Designing a minibinder against a Sphingomonas DUF6916 protein

A phenylalanine on a β-strand offers its aromatic ring to the binder at this site on a DUF6916 domain-containing protein from Sphingomonas. The strands around it add mostly nonpolar side chains, and nearby loops supply glutamines and a leucine. The binder is a helical protein of 64 residues. Nothing here has been tested at the bench: the structures and all effects on binding are computed predictions.

Target sequence: MTMADDMLVCENFERHIGTIFVLTDEAGQVADLALTEVTALSASSGAERRAQFSVLFKSSEATIRPQAIYSLSHAEMGDMALFLVPVAQDKSGVSYEACFG

Starting design: SREREEREAQVRIILNAIQVAKDSGNRKLLKAALEFAKEHIKEMLPYISEEDFKEFIELVKKYQ

The predicted pose of the binder on its target:
């Protein structure tokens, strides 16, 4: 297990549902992403196996950001790089998905 | 080097996204990850193993 990557597990994200992750794009622009959902993707095949999982982030920006690897930072979980894919849009903004395994 | 480590980390991120999307049957995420990898393949090639590149090509053929 590495230092920062030890924090990128399903349980840690679940504790932070409703909190803000700050995205910084390649132009240096920032956006607030609210963590809205954490979903376990597969059944455990062993006692301590951590299943793959996904998370959803919600932005209030009107413009849809393209799928890409973005830098995110969080007050508790620190810095991370995630591949985000826009998966939904509604009146309140755009939802992005990241997967972990 | 720092640049090499960052490139290898980025390759690992996208290959992992492809794997998770495939395992979960998430076609939208899979197509997005494959599209991103295709768009950036020139930058990724020096950091992709032959095994991973072969699998990537097979997935591109199957899903696009």
């Amino acid at each position: 297990m590495t230092m920062a990557d030890d924090m990128l597990v399903c349980e840690n994200f679940e504790r932070h549902i409703g909190t803000i992750f700050v995205l910084t794009d390649e132009a240096g622009q920032v956006a607030d992403l609210a963590l809205t959902e954490v979903t376990a993707l597969s059944a455990s095949s062993g006692a301590e196996r951590r299943a793959q999982f996904s998370v959803l982030f919600k932005s209030s920006e009107a413009t849809i950001r393209p799928q890409a690897i973005y830098s995110l930072s969080h007050a508790e979980m620190g810095d991370m790089a995630l591949f985000l894919v826009p998966v939904a849009q509604d009146k309140s903004g755009v939802s992005y998905e990241a997967c972990f395994g | 080097s720092r640049e090499r480590e960052e490139r290898e980390a980025q390759v690992r991120i996208i290959l992992n996204a492809i794997q998770v999307a495939k395992d979960s049957g998430n076609r939208k995420l899979l197509k997005a990850a494959l599209e991103f990898a295709k768009e950036h393949i020139k930058e990724m090639l020096p950091y992709i193993s032959e095994e991973d590149f072969k699998e990537f090509i097979e997935l591109v053929k199957k899903y696009q």

On the binder's first helix, Q10, I13 and I14 cover a target patch formed by I69, A81 and that phenylalanine, F83. Farther along, binder V20 rests on target Q52 and C99, D23 hydrogen bonds to Q52, and S24 meets target L41. Binder N26, in the following loop, hydrogen bonds to target E97. The second helix lays K28, L29, A32, A33, E35 and F36 across the target from V87 and V85 to F83, Q67, A68 and I69.

The first candidate makes the change F36→W in the second helix and ranks better than the starting design. Tryptophan lies against the same target residues as phenylalanine, A68, I69 and F83, and binder A32 now reaches F83 too. The larger ring probably covers this nonpolar patch more fully. This candidate becomes the working design, the best so far and the basis for the next comparison.

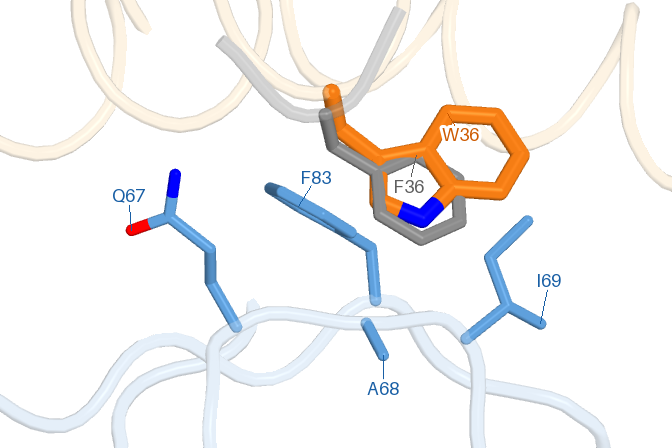
F36→W beside target Q67, A68, I69 and F83, with the old side chain gray, the new one orange and target residues blue. Only one of the repeated predictions is pictured each time, with dashes for its possible hydrogen bonds; some don't hold up in repeat predictions, and the text doesn't count them.

N16→G/L29→V brings a predicted gain, and both changes are kept. In the first helix, N16 only grazes target C99, F100 and G101, and glycine grazes just G101. At binder position 29, the shorter valine holds on to target V85 and C99 while trading F83 for E97. The backbone of binder A32 loses a hydrogen bond to target Q67. Valine may fit more comfortably between the strands and the helix, but either change could be responsible.

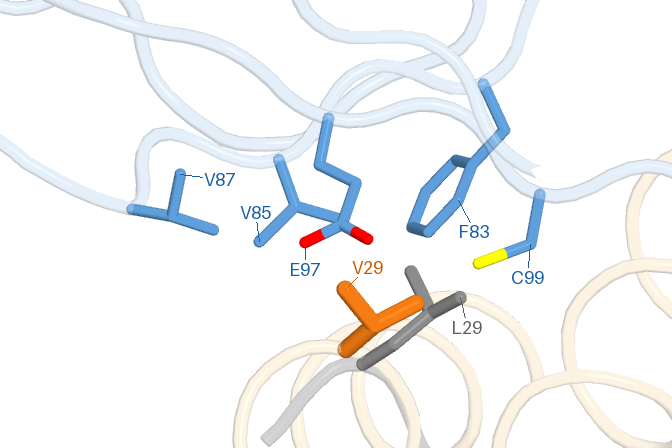
L29→V with target F83, V85, V87, E97 and C99.

M44→L/K54→R/Q64→L is favored by the calculation, so all three changes join the working design. They lie in the second helix, in the third helix and at the chain's end. None of these positions has a lasting contact with the target before or after, so the interface does not explain the gain.

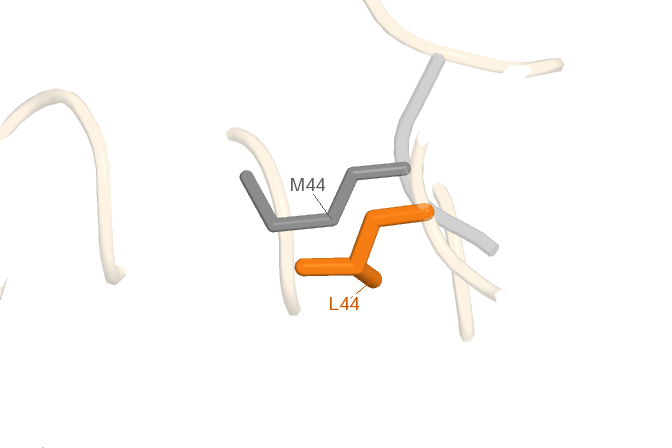
M44→L, with no target residue near enough to draw.

With D23→T/N26→R/V29→K, the candidate ranks far worse and is set aside. Threonine keeps the hydrogen bond to target Q52, and both new basic residues form salt bridges with target E97. However, K29 lacks valine's contact with target C99, and binder K28 lets go of target V87. Placing a charge against nonpolar V85 may cost more than the salt bridges return, although the three changes cannot be separated.

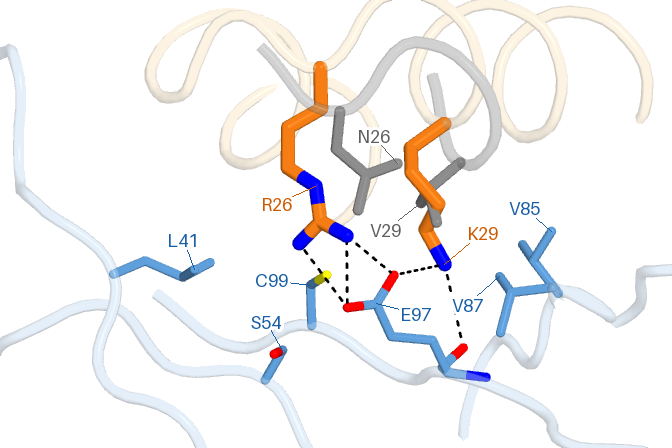
V29→K and N26→R near target V85, V87, E97 and C99.

Q10→E/A17→G, both in the first helix, gives a large predicted loss. Glutamate does not maintain glutamine's contact with target I69, and glycine gives up alanine's light touch on target F83 and C99. The binder shifts, losing the hydrogen bond from its D23 to target Q52 and the contact of its W36 with target A68. A second glycine directly after G16 could loosen the helix, though the new charge may also contribute.

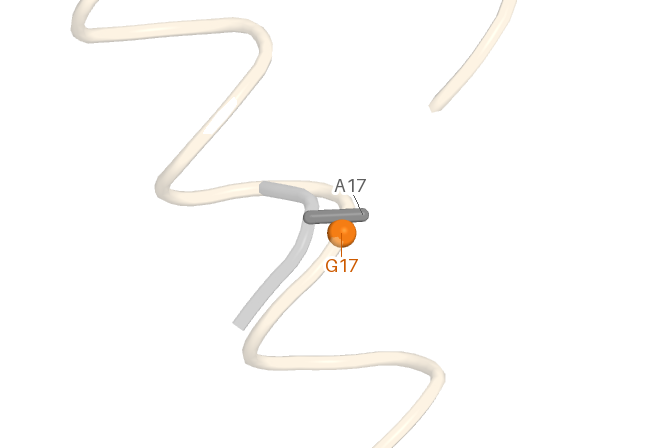
A17→G, with the old binder laid onto the new pose and no target residue close enough to draw.

The calculation disfavors D23→L/A32→V. Leucine exchanges the hydrogen bond to target Q52 for nonpolar contact with target L41, while valine sits on target Q67 and V85 as alanine does. Along the second helix, binder K28 loses its packing against target V87, V29 leaves target C99, and E35 loses its hydrogen bond to Q67. The branched valine may nudge this helix out of place, but its effect is not isolated.

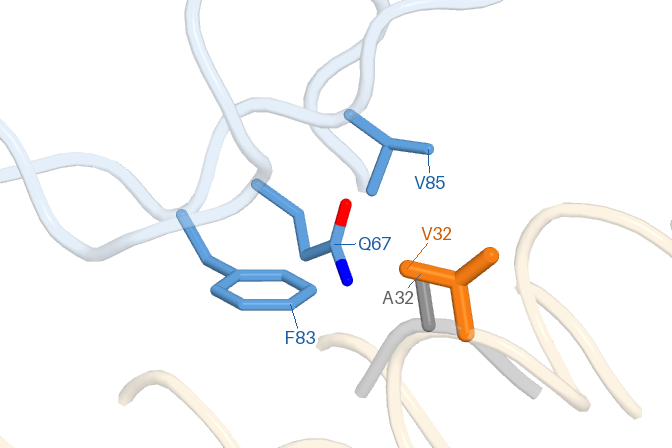
A32→V with target Q67, F83 and V85.

A33→E, in the second helix, is predicted to be severely damaging. Alanine's methyl group rests directly on target F83, and with glutamate there the binder cannot be placed reliably on the target. The likely reason is that a long, charged side chain finds neither room nor enough water against the aromatic ring.

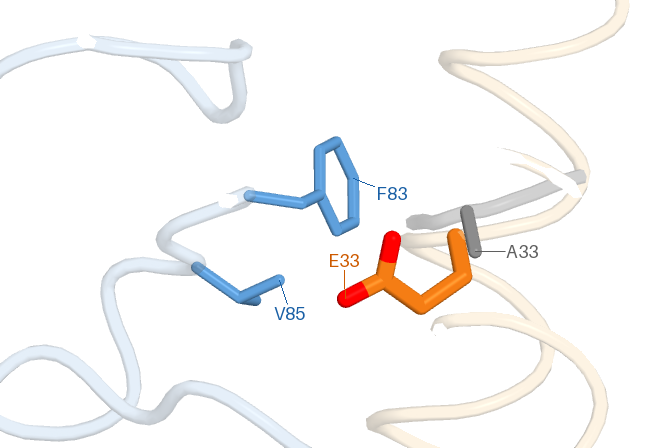
A33→E laid onto the earlier design's pose, beside target F83 and V85.

Q10→A is predicted to be harmless, though it offers no gain and the working design keeps glutamine. Q10 lies against target I69, which alanine hardly reaches. That contact seems to contribute little, perhaps because binder I13 and W36 also cover I69.

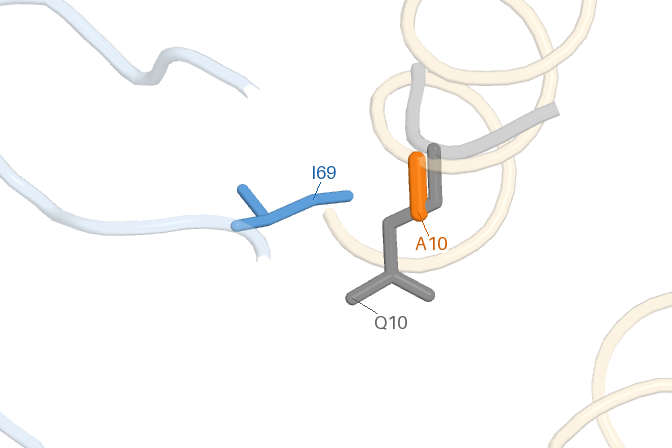
Q10→A next to target I69.

The candidate carrying R12→F/A17→K ranks far worse. No dependable pose emerges, so only the old contacts can guide an explanation. Binder R12 has no persistent target partner, whereas A17 sits just within reach of target F83 and C99. A lysine crowded into that nonpolar space is the likelier cause, but a role for F12 cannot be excluded.

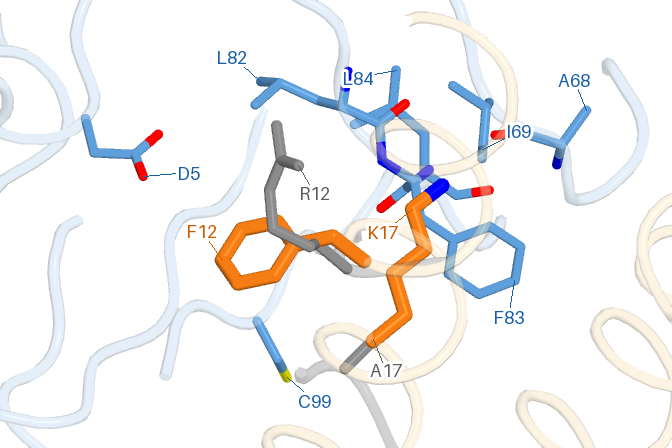
R12→F and A17→K laid onto the earlier design's pose, with target residues including I69, F83 and C99.

K28→L/A32→K leaves the ranking about where it is and is not carried forward. Leucine still lies against target V87 but cannot make lysine's hydrogen bond to its backbone. K32 keeps alanine's partners, target Q67 and V85, while binder W36 gains contact with Q67 and V29 loses target C99. Position 32 apparently has room for a long, flexible side chain, possibly because its charged tip can reach water.

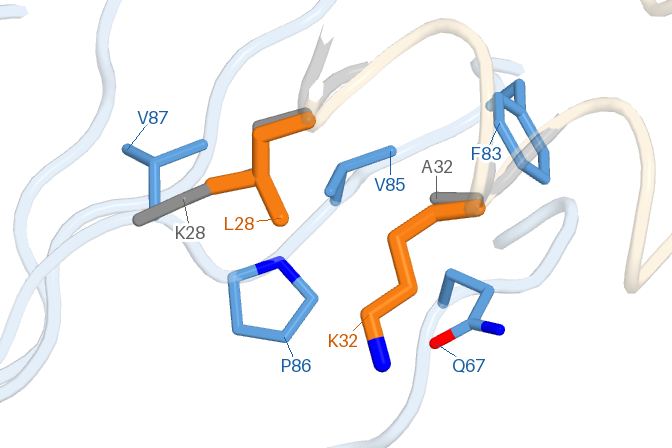
A32→K and K28→L with target Q67, F83, V85, P86 and V87.

E35→S is predicted to be tolerated, with no advantage that would displace glutamate. The short serine only brushes target Q67, and the hydrogen bond from the second helix is lost. Polar bonds near water often add little because water can replace them, which may be the case here.

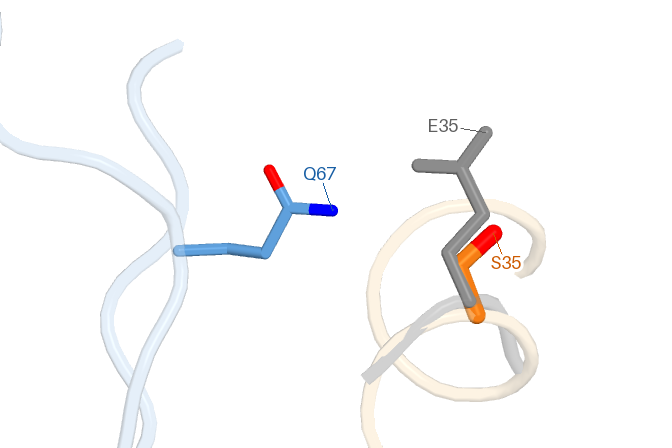
E35→S beside target Q67.

V20→Q/K28→E/A33→L is strongly disfavored by the calculation, which finds no convincing placement for the binder. In the working design, V20 nestles against target Q52, C99 and F100, K28 bonds to the backbone of target V87, and A33 sits on target F83. The changes add polarity at the first site, reverse the charge at the second and add bulk at the third. Any of them could contribute.

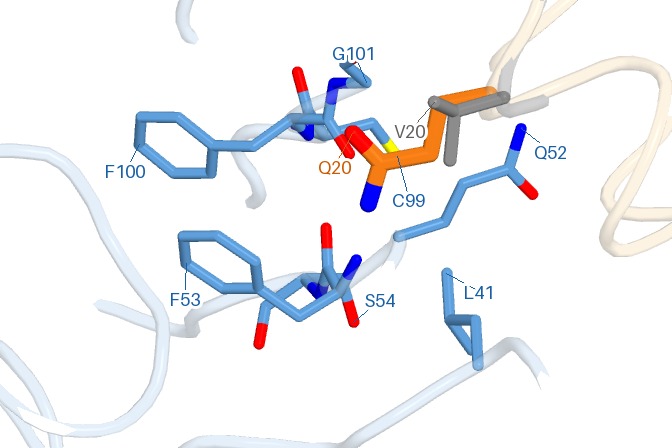
V20→Q laid onto the earlier design's pose, near target Q52, C99, F100 and G101.

For A33→D, the result is a large predicted loss. Aspartate stays against target F83 and adds a hydrogen bond to target Q67, but the surrounding contacts rearrange. Binder I14 replaces I13 on target I69, W36 engages Q67, and K28 and V29 lose packing against target V87 and E97, respectively. Together with the glutamate result, this suggests that a carboxylate is costly beside F83 even when it finds a bonding partner.

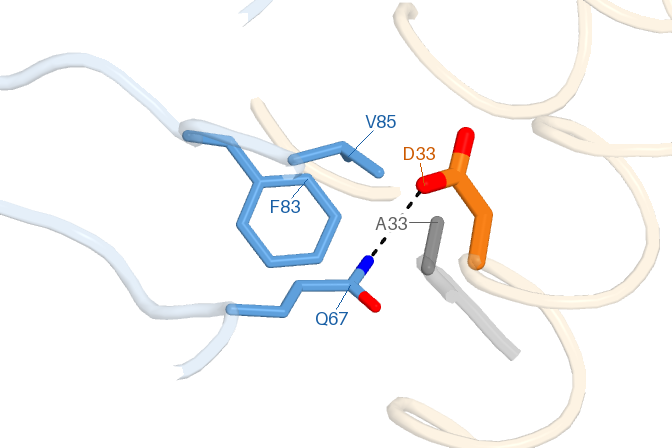
A33→D with target Q67, F83 and V85.

V20→D/D23→L/W36→F ranks worse than the working design. D20 stays on target C99 and F100 and bonds to the backbone of target G101, while L23 gives up the hydrogen bond to target Q52. F36 keeps tryptophan's partners, but binder I13 comes away from target A81 and F83. Undoing the earlier gain at position 36 plausibly explains part of the loss, and partly burying an aspartate may add to it.

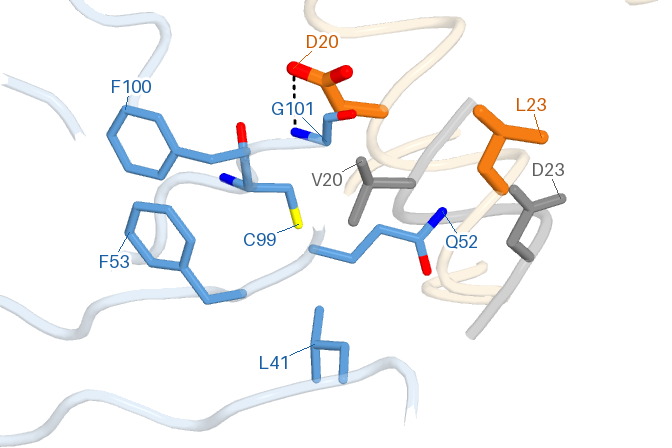
V20→D and D23→L near target L41, Q52, C99, F100 and G101.

The pair Q10→M/V29→G is predicted to be harmful. Methionine preserves the contact with target I69, but glycine abandons valine's contacts with target V85, E97 and C99, and neighboring binder K28 disengages from target V87. Since position 10 accepts alanine, the gap left at position 29 is the more probable cause.

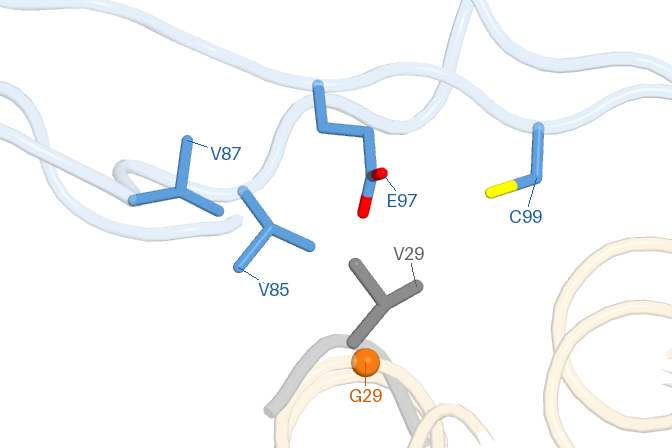
V29→G with target V85, V87, E97 and C99.

S24→E/A32→G produces neither a predicted gain nor a loss, and the working design stands. Glutamate meets target L41 as serine does, and glycine only skims target Q67, F83 and V85. Binder W36 picks up Q67, perhaps compensating. Binder D23 also loses its hydrogen bond to target Q52, which suggests that this bond is dispensable.

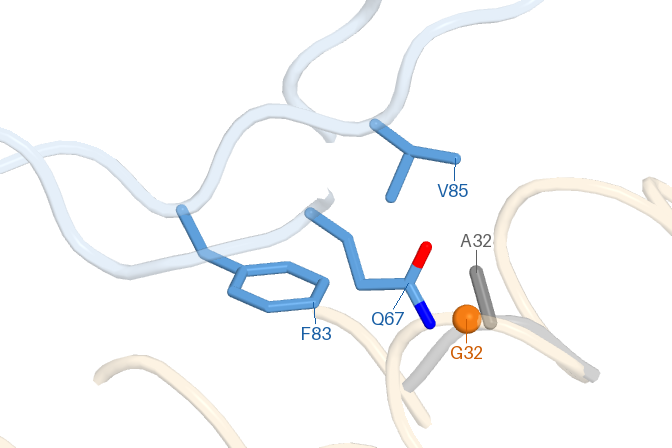
A32→G beside target Q67, F83 and V85.

K28→V ranks about the same and is not adopted. Valine makes only glancing contact with target V85 and V87, in place of lysine's packing and backbone hydrogen bond at V87. Losing these contacts is therefore unlikely, by itself, to explain the earlier poor rankings in which K28 disengages.

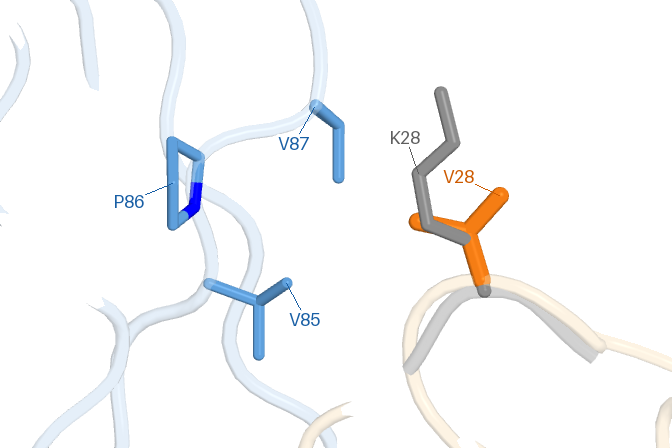
K28→V with target V85, P86 and V87.

The calculation is indifferent to W36→Y, so tryptophan stays. Tyrosine covers the same target residues, A68, I69 and F83. Both side chains extend farther than phenylalanine and carry a polar group, which may suit this patch, although the contacts do not distinguish the three rings.

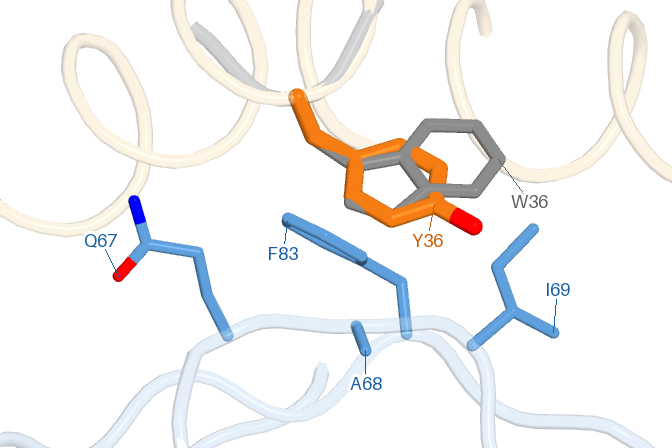
W36→Y beside target Q67, A68, I69 and F83.

I14→F, in the first helix, is predicted to be highly damaging. Isoleucine fits against target F83, whereas phenylalanine makes no stable contact with the target. Both are hydrophobic, so shape is the likely issue: the rigid ring may not fit the space that the branched chain fills.

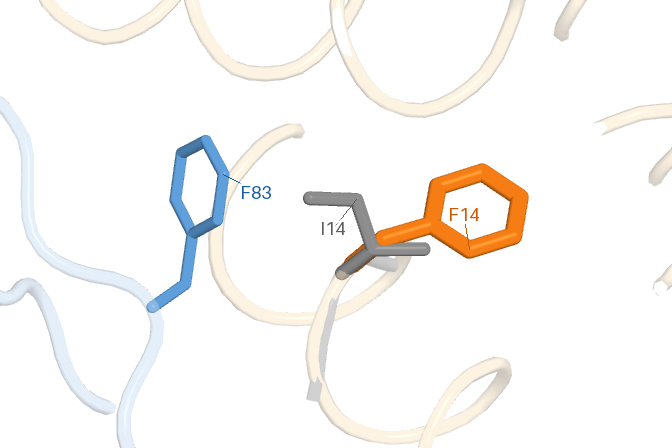
I14→F next to target F83.

The best design overall is the working design reached with the third candidate. It carries N16→G/L29→V/F36→W/M44→L/K54→R/Q64→L, ranks far better than the start, and has a confidently predicted interface.

Final design: SREREEREAQVRIILGAIQVAKDSGNRKVLKAALEWAKEHIKELLPYISEEDFREFIELVKKYL

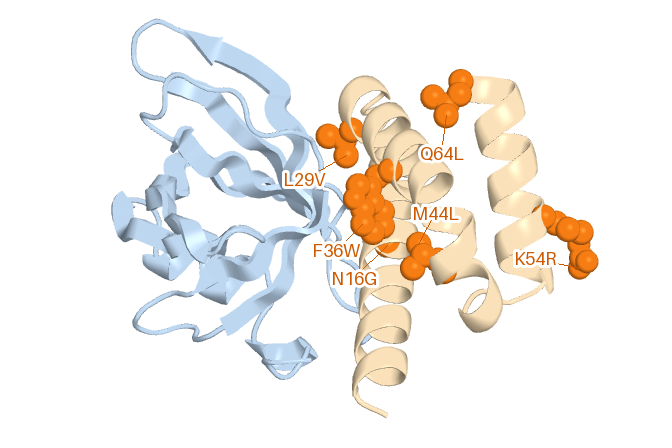
The whole final complex, with the target pale blue, the binder pale orange and side chains that differ from the start as orange spheres.

The predictions favor a binder that fits nonpolar side chains closely around target F83 and extends that cover to I69, V85 and C99. On the binder, the clearest preferences are alanine over an acidic residue at 33, isoleucine over phenylalanine at 14, and tryptophan or tyrosine at 36. Alanine at 17 and valine at 20 and 29 also appear favored, though the evidence comes from combined changes. Binder I13 belongs to the same core but is never varied.

The calculation is more permissive at binder positions 10, 24, 28, 32 and 35, and individual hydrogen bonds to target Q52, Q67 and V87 appear expendable. It disfavors candidates that put charge or extra bulk at the tight positions beside F83, or that reduce position 17 or 29 to glycine. Preserving the nonpolar fit is predicted to serve a binder better than trading it for new salt bridges or hydrogen bonds.